The starting design was an antibody Fv modelled against a YcfA-like protein.

Target: MDSREVVKRLKADGWRVVDQPGSHLQLKHPIKRGRVTVPHPEKDLKPGTLRSIEKQSGVSMRKT

Starting design: VH: EVQLVQSGAEVKKPGASVKVSCKASGYTFTSHQMWWVRQAPGQGLEWIGGIDPKSGETKYRQKFQGRVTMTADTSTSTVYMELSSLRSEDTAVYYCARDNFVEIEDTVYLGMDVWGQGTLVTVSS VL: DVQVTQSPSSLSASVGDRVTITCRSSQSVRDPLGFNELSWYLHKPGKAPQLLIYEASNRASGVPDRFSGSGSGTDFTLTISSLQPEDFATYYCMQYLYSPPTFGQGTKVEIK

The two are predicted to dock like this:
Amino acid sequence: MDSREVVKRLKADGWRVVDQPGSHLQLKHPIKRGRVTVPHPEKDLKPGTLRSIEKQSGVSMRKT
Amino acid sequence: EVQLVQSGAEVKKPGASVKVSCKASGYTFTSHQMWWVRQAPGQGLEWIGGIDPKSGETKYRQKFQGRVTMTADTSTSTVYMELSSLRSEDTAVYYCARDNFVEIEDTVYLGMDVWGQGTLVTVSS
Amino acid sequence: DVQVTQSPSSLSASVGDRVTITCRSSQSVRDPLGFNELSWYLHKPGKAPQLLIYEASNRASGVPDRFSGSGSGTDFTLTISSLQPEDFATYYCMQYLYSPPTFGQGTKVEIK
Repeated sequence: MDSREVVKRLKADGWRVVDQPGSHLQLKHPIKRGRVTVPHPEKDLKPGTLRSIEKQSGVSMRKT
Repeated sequence: EVQLVQSGAEVKKPGASVKVSCKASGYTFTSHQMWWVRQAPGQGLEWIGGIDPKSGETKYRQKFQGRVTMTADTSTSTVYMELSSLRSEDTAVYYCARDNFVEIEDTVYLGMDVWGQGTLVTVSS
Repeated sequence: DVQVTQSPSSLSASVGDRVTITCRSSQSVRDPLGFNELSWYLHKPGKAPQLLIYEASNRASGVPDRFSGSGSGTDFTLTISSLQPEDFATYYCMQYLYSPPTFGQGTKVEIK
């Protein structure tokens, strides 16, 4: 799964990209606490990275 | 049809509390956040806060922190906003609104796309 | 909080006029990916607000072609190319990049 699809799903849940130090996007949510970090650009995010993003965000990263 | 239907108008005395309901239909209730926005007479729109119905997580604008509580009941697809220690300046129309993306052709839309009809809360002595 | 300021606060216009409303945010609402997280709403007394424009320039579903949005970063514009009788209302911009989301103070468009 590429990082553009991951960001699209996060934005659909209300996460907003607020910063990009280096090659990592930082996302914040108006209601949910914490932040989500996404390597970007990345054509093929590793399964461990996708699971970490799921845990940080509560948003599914399963392929459909 | 996606719809948000709010409870009826309320008249309250200073120091009282009000609880406004917002019943959702026509979509998966837990897949979208709910925001509350108000408009006092002669004023603009003001964001109060929001709730994620799936987790129950809430965030409130600082000026309302300690006076507002938002809850969600997934069994009835209803969000509630309770405002306590009411003052005359809390007289306003209160709206619930669904904060969501709408995906069309790989484009993700942002905004409050569906709004409730509004609930007038009048605080008078 | 990010302050959002609209100009003008009110205007008078006739049916058929071109109307321009501006919106300025106190800091950029353009995200690192180039999306401008700013929306425009229409509000008539006794009715719920209606989303017109999202991400600065995209019309929401069902919004007539006479409404258009433009701008980037801190400066944004809503244009009504030919004002119609149903367009007399108050218009709000809102930034939603940073929490809390914040509205402009509104621009009332009145019949001349």

All structures were computed, and each mutation's effect was judged from the predicted complex, without any measurement. Antibody residues carry the prefix H: (heavy) or L: (light) and are numbered sequentially along each chain; target residues have no prefix.

In the starting model, H:Q33, H:W35, H:D52, H:E57 and H:K59 surrounded the target's H29–R33 loop, while CDR-H3 met helix residues K8 and A12. The light chain lay along R16–Q20, reached L25, and formed salt bridges to K11 through L:D31, L:E37 and L:E55. Each mutant was built on and compared with the template, the best design up to that point.

## Mutant 1

H:E57->W/L:S99->Y was predicted to diminish binding greatly. H:E57 had rested against K32 and hydrogen-bonded to the R33 backbone, while L:S99 only grazed P30. Either aromatic ring may have crowded this loop, but the mutant could not be placed reliably.

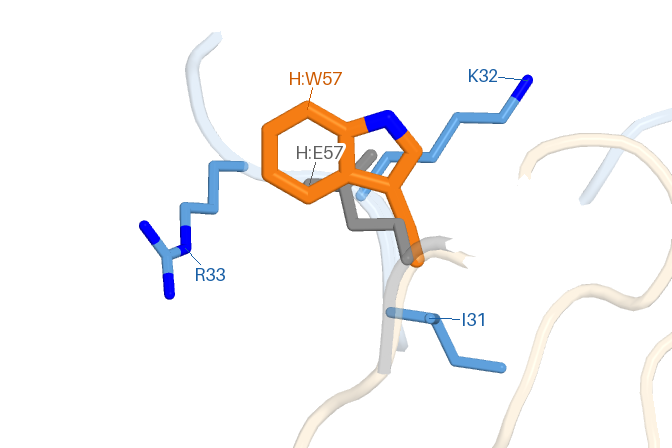
H:E57->W near I31, K32 and R33, with the old side chain gray, the new one orange and target residues blue. Dashes in these pictures mark polar contacts in a single prediction; only those that persist from model to model count as bonds in the text.

## Mutant 2

With H:Q33->W/L:F35->Y, predicted affinity fell sharply. H:Q33 in CDR-H1 had nestled against H29 and I31, whereas L:F35 only brushed K11. No dependable binding mode emerged; tryptophan may have been too large, although the mutations were not separated.

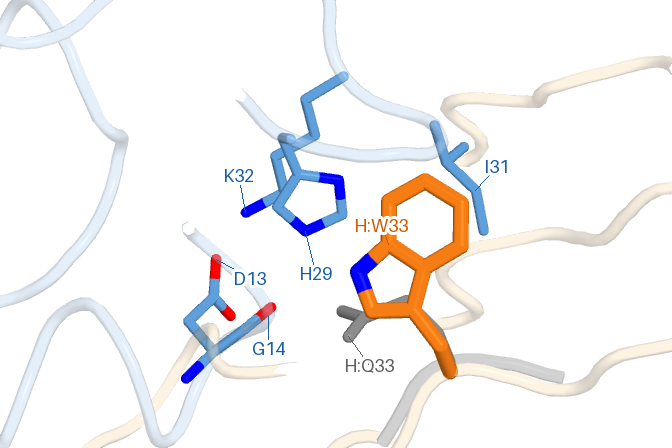
H:Q33->W near H29, I31 and K32, overlaid on the template's pose.

## Mutant 3

H:K59->L/L:L97->W was strongly disfavored by the calculation. H:K59 had lain across P30 and I31, and L:L97 at the edge of R16–V18. A branched leucine may have fitted the loop poorly, or tryptophan crowded the strand; the model was too uncertain to tell.

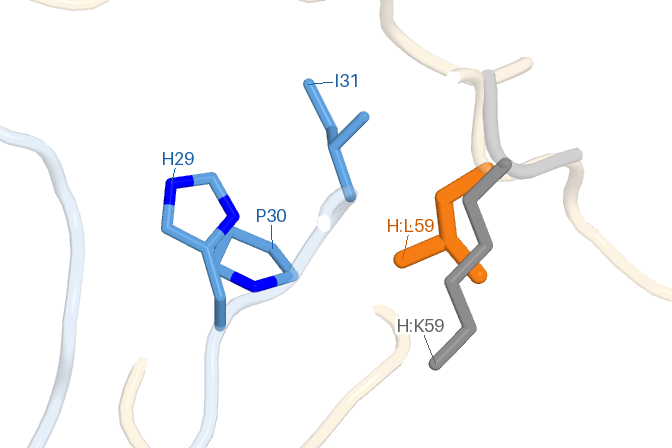
H:K59->L beside H29, P30 and I31, overlaid on the template's pose.

## Mutant 4

The single mutant L:D31->H was predicted to bind much more weakly. This CDR-L1 aspartate had contacted V17 and formed a salt bridge with K11. Histidine, larger and mostly neutral, probably could not replace that pairing, though its own contacts were unresolved.

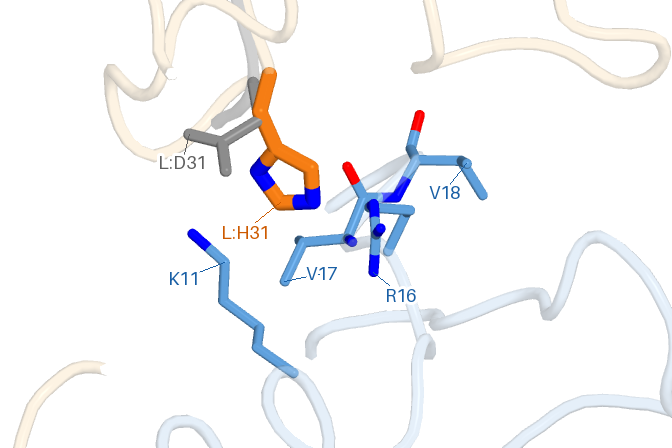
L:D31->H near K11 and R16–V18, superposed on the template's pose.

## Mutant 5

Predicted affinity fell steeply for H:D52->F/H:E57->R. Both CDR-H2 acids had contacted K32, H:D52 through a salt bridge. Removing them and adding a cation beside a basic loop could explain why no convincing complex formed.

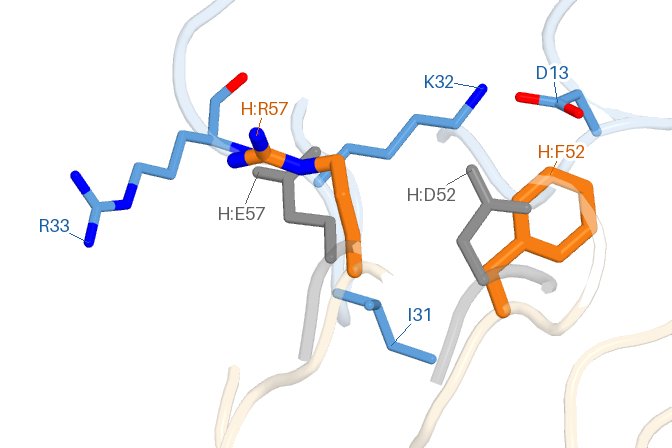
H:D52->F and H:E57->R with D13 and I31–R33.

## Mutant 6

H:Q33->F alone was predicted to diminish binding severely. Glutamine's packing against H29 and I31 gave way to an uncertain arrangement. Together with mutant 2, this suggested that the site suited a slender polar side chain better than an aromatic ring.

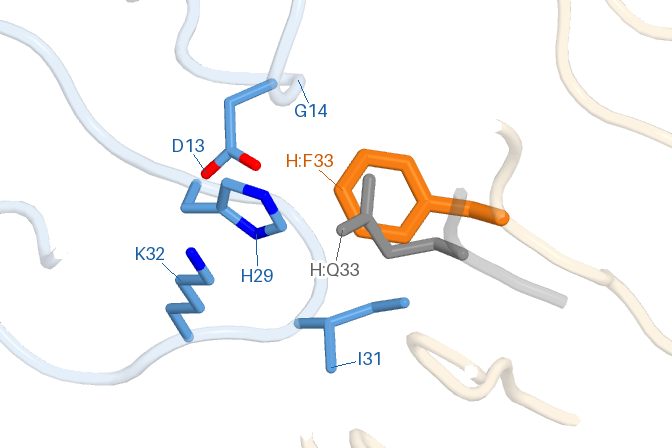
H:Q33->F among D13, G14, H29, I31 and K32.

## Mutant 7

The calculation heavily disfavored H:E57->R/H:G111->R. H:E57 had engaged K32 and R33, while H:G111 had no consistent target contact. Replacing glycine might have distorted CDR-H3, but without a trustworthy model neither arginine could be singled out.

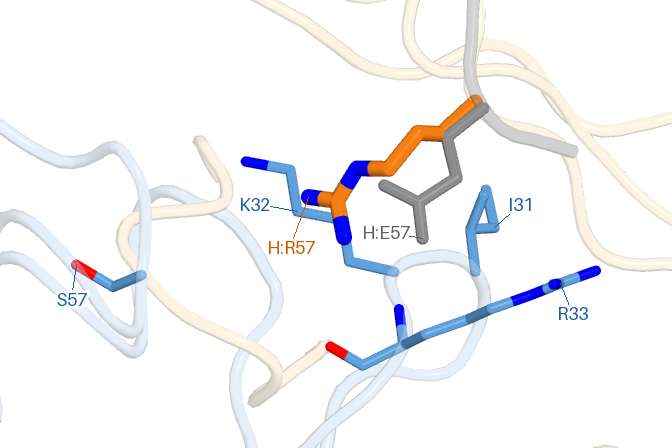
H:E57->R near target I31–R33 and S57, overlaid on the template's pose.

## Mutant 8

H:E103->W/L:E37->Q was predicted to bind far more weakly. The glutamates had formed salt bridges with K8 and K11, respectively. Neutral replacements presumably reduced attraction to the helix, and the antibody's position became uncertain.

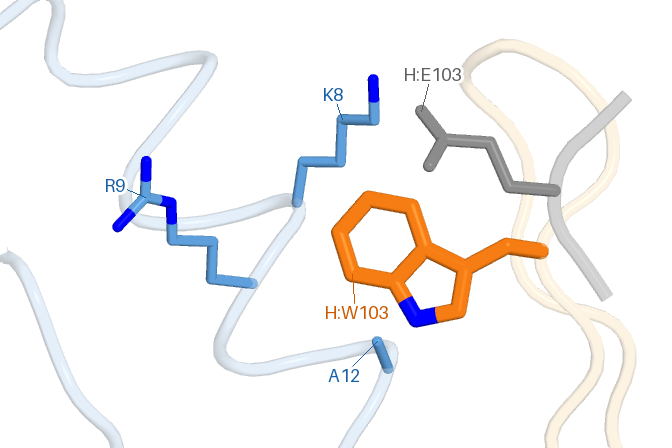
H:E103->W beside K8, R9 and A12.

## Mutant 9

H:E57->D/L:L33->K brought a large fall in predicted affinity. A shorter acid may have missed the R33 backbone, while lysine put a charge where L:L33 had made hydrophobic contact with L25. The new contacts could not be established.

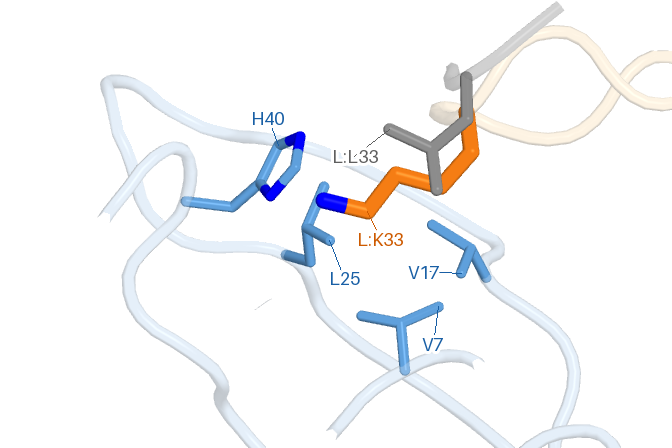
L:L33->K near V7, V17, L25 and H40, superposed on the template's pose.

## Mutant 10

H:T58->M was predicted to boost binding. Threonine and methionine alike only skimmed I31 from CDR-H2, so the contacts at this position did not explain the gain. The mutation was carried forward in the template.

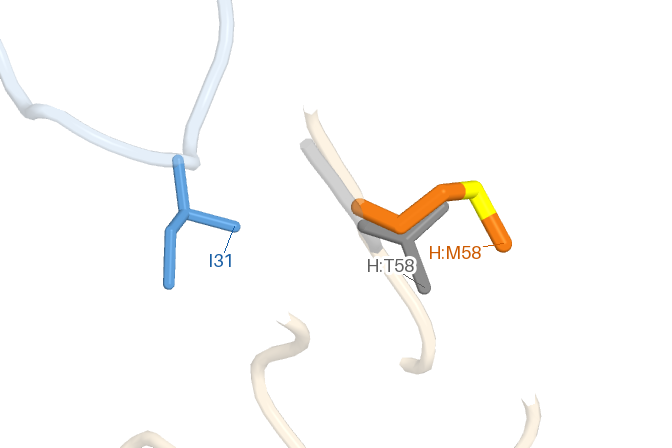
H:T58->M next to I31.

## Mutant 11

H:T107->M/L:E37->W was strongly disfavored by the calculation. In the updated template, H:T107 sat against K8, K11 and A12, hydrogen-bonding to the K8 backbone and, through its own backbone, to K11. L:E37 only grazed K11 and R16. Loss of the threonine hydroxyl or added bulk at either site may explain the poorly defined complex.

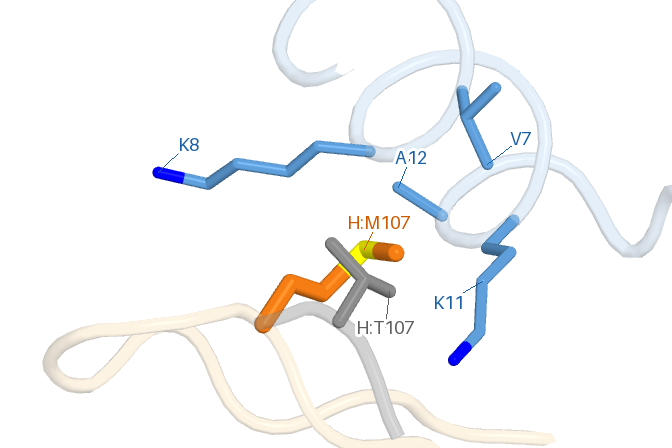
H:T107->M with V7, K8, K11 and A12.

## Mutant 12

For L:F35->D/L:L97->E, predicted affinity fell markedly. The original hydrophobic residues had lightly touched K11 and R16–V18, respectively. The acids yielded no reliable pose despite the positive charges nearby, perhaps because the original side chains helped shape the light-chain loops.

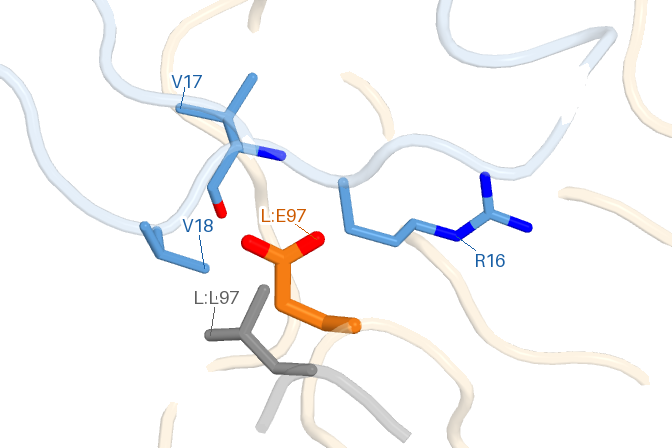
L:L97->E alongside R16, V17 and V18.

## Mutant 13

H:E57->R/L:P101->F was predicted to bind much more tightly, and both mutations entered the template. L:P101 in CDR-L3 had made no lasting target contact, whereas phenylalanine packed against P30, a common pairing of aromatic and proline rings. H:R57 gave up glutamate's hydrogen bond to R33 and only brushed I31–R33.

Elsewhere, H:W35 gained contact with I31, H:D99 a salt bridge to R16, and H:I104 a backbone hydrogen bond to K8, while packing of H:Q33 on H29 and H:D52 on K32 was lost. Since H:E57->R had also appeared in two disfavored mutants, phenylalanine was the likelier source of the gain, though it was never tested alone.

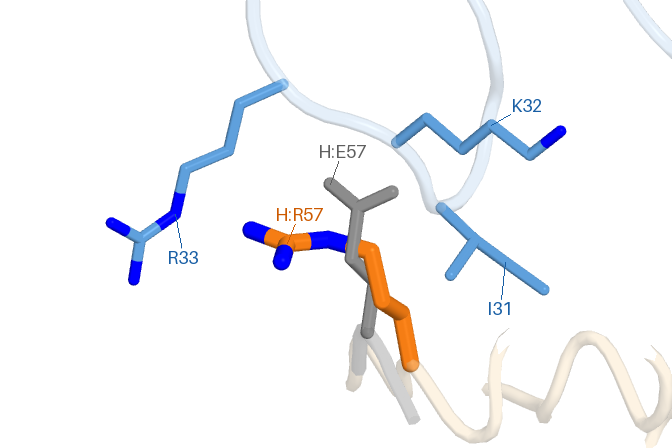
H:E57->R beside I31, K32 and R33.

## Mutant 14

L:F35->E was predicted to diminish binding substantially. Glutamate formed a salt bridge with K11, which phenylalanine had scarcely touched, so target contacts alone did not explain the loss. As in mutant 12, the ring may have supported CDR-L1, a role that an ion pair would not replace.

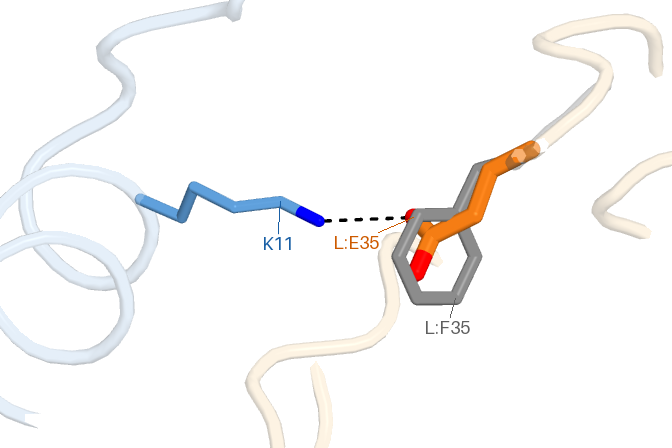
L:F35->E next to K11.

## Mutant 15

Predicted affinity fell sharply with H:Y109->H/L:L33->D. H:Y109 had packed against K11, G14 and R16 and hydrogen-bonded to R16 and the backbones of K11 and W15; L:L33 had contacted L25. Histidine probably lacked tyrosine's reach, and aspartate would suit a leucine neighbor poorly. Either could account for the uncertain docking.

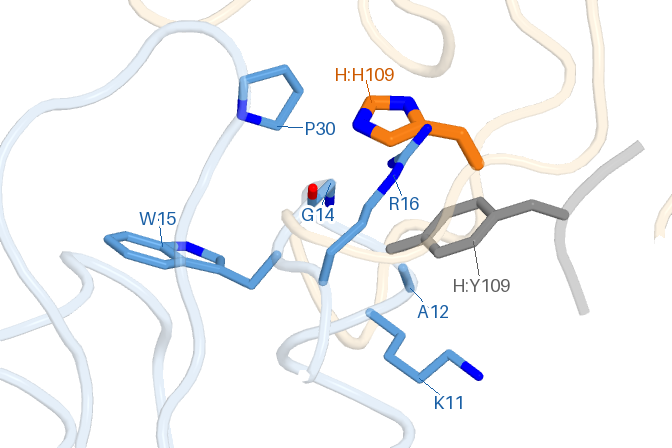
H:Y109->H near K11 and G14–R16, overlaid on the template's pose.

## Mutant 16

The calculation strongly disfavored L:D31->F. In this template the aspartate made only marginal contact with K11 and V17, yet its replacement left no credible pose. As with histidine, extra bulk or the loss of negative charge near K11 may have been responsible.

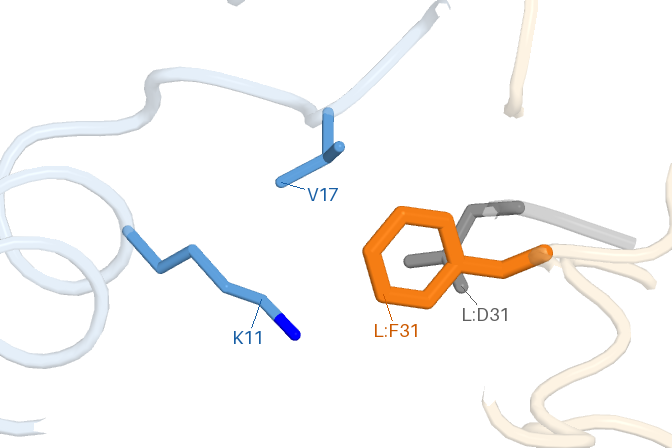
L:D31->F near K11 and V17, superposed on the template's pose.

## Mutant 17

H:E103->D was predicted to bind far more weakly. Glutamate had lain against K8, whereas aspartate could not be positioned with confidence. Because the charge was unchanged, side-chain length or an effect on CDR-H3 conformation appeared to matter.

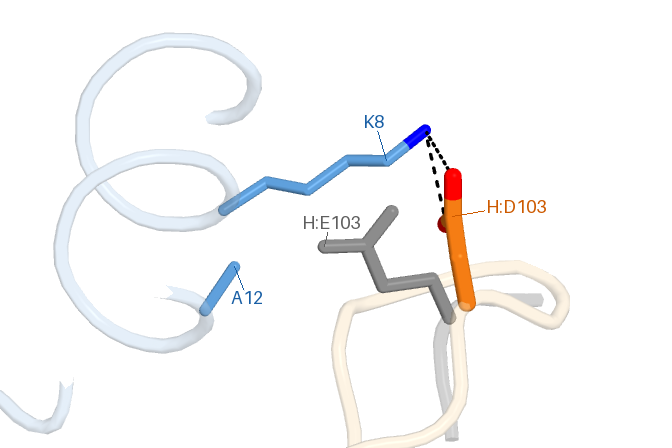
H:E103->D beside K8 and A12.

## Mutant 18

With H:R57->E/H:F101->Y, predicted affinity rose, and both mutations were kept. The restored glutamate, like arginine, only skimmed I31–R33, and tyrosine rested on A12 as phenylalanine had. The contacts did not explain the gain; a better charge match to the basic loop or the added hydroxyl may have helped.

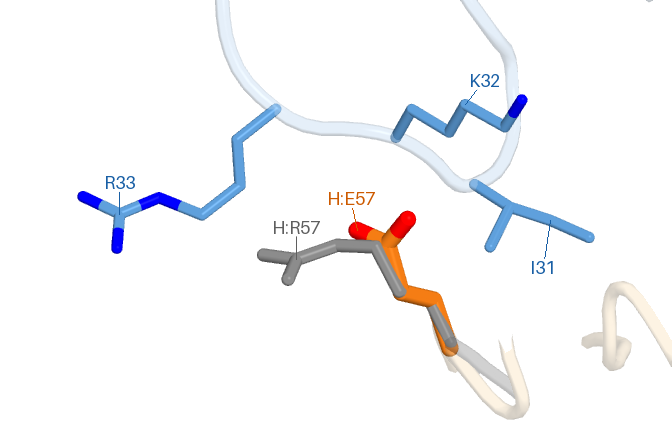
H:R57->E near I31, K32 and R33.

## Final design and target preferences

Mutant 18 was the best design overall and was predicted to bind much more tightly than the start, from which it differed by H:T58->M/H:F101->Y/L:P101->F.

Final design: VH: EVQLVQSGAEVKKPGASVKVSCKASGYTFTSHQMWWVRQAPGQGLEWIGGIDPKSGEMKYRQKFQGRVTMTADTSTSTVYMELSSLRSEDTAVYYCARDNYVEIEDTVYLGMDVWGQGTLVTVSS VL: DVQVTQSPSSLSASVGDRVTITCRSSQSVRDPLGFNELSWYLHKPGKAPQLLIYEASNRASGVPDRFSGSGSGTDFTLTISSLQPEDFATYYCMQYLYSPFTFGQGTKVEIK

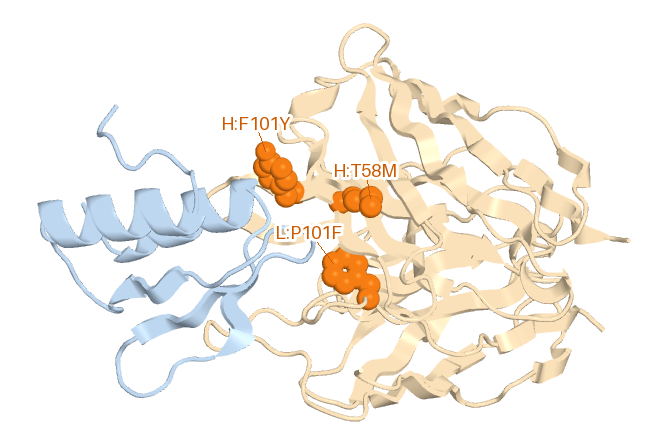
The final complex, with the target pale blue, the antibody pale orange and side chains that differ from the start as orange spheres.

The predictions favored a binder that engaged helix, strand and loop together, as the confidently modelled final complex did. At the helix and the turn after it, this meant a long acid at H:103, an aromatic ring at H:101, and the hydroxyl-bearing H:T107 and H:Y109 bonding to the target backbone. Along the strands, H:D99 paired with R16, while L:P32, L:L33, L:L97 and L:Y98 supplied nonpolar packing. At the loop, the aromatic H:W35 and L:F101 covered P30, with the slender H:Q33 and H:K59 against I31. Methionine was favored at H:58 for no evident reason.

The calculations argued against rings at H:33 and L:31, a shorter acid at H:103 and an acid at L:35. Charge at L:33 also appeared unfavorable, though only in double mutants. Despite the site's many basic residues, the predictions favored keeping well-placed acids and hydrophobic side chains over trading the latter for more negative charge.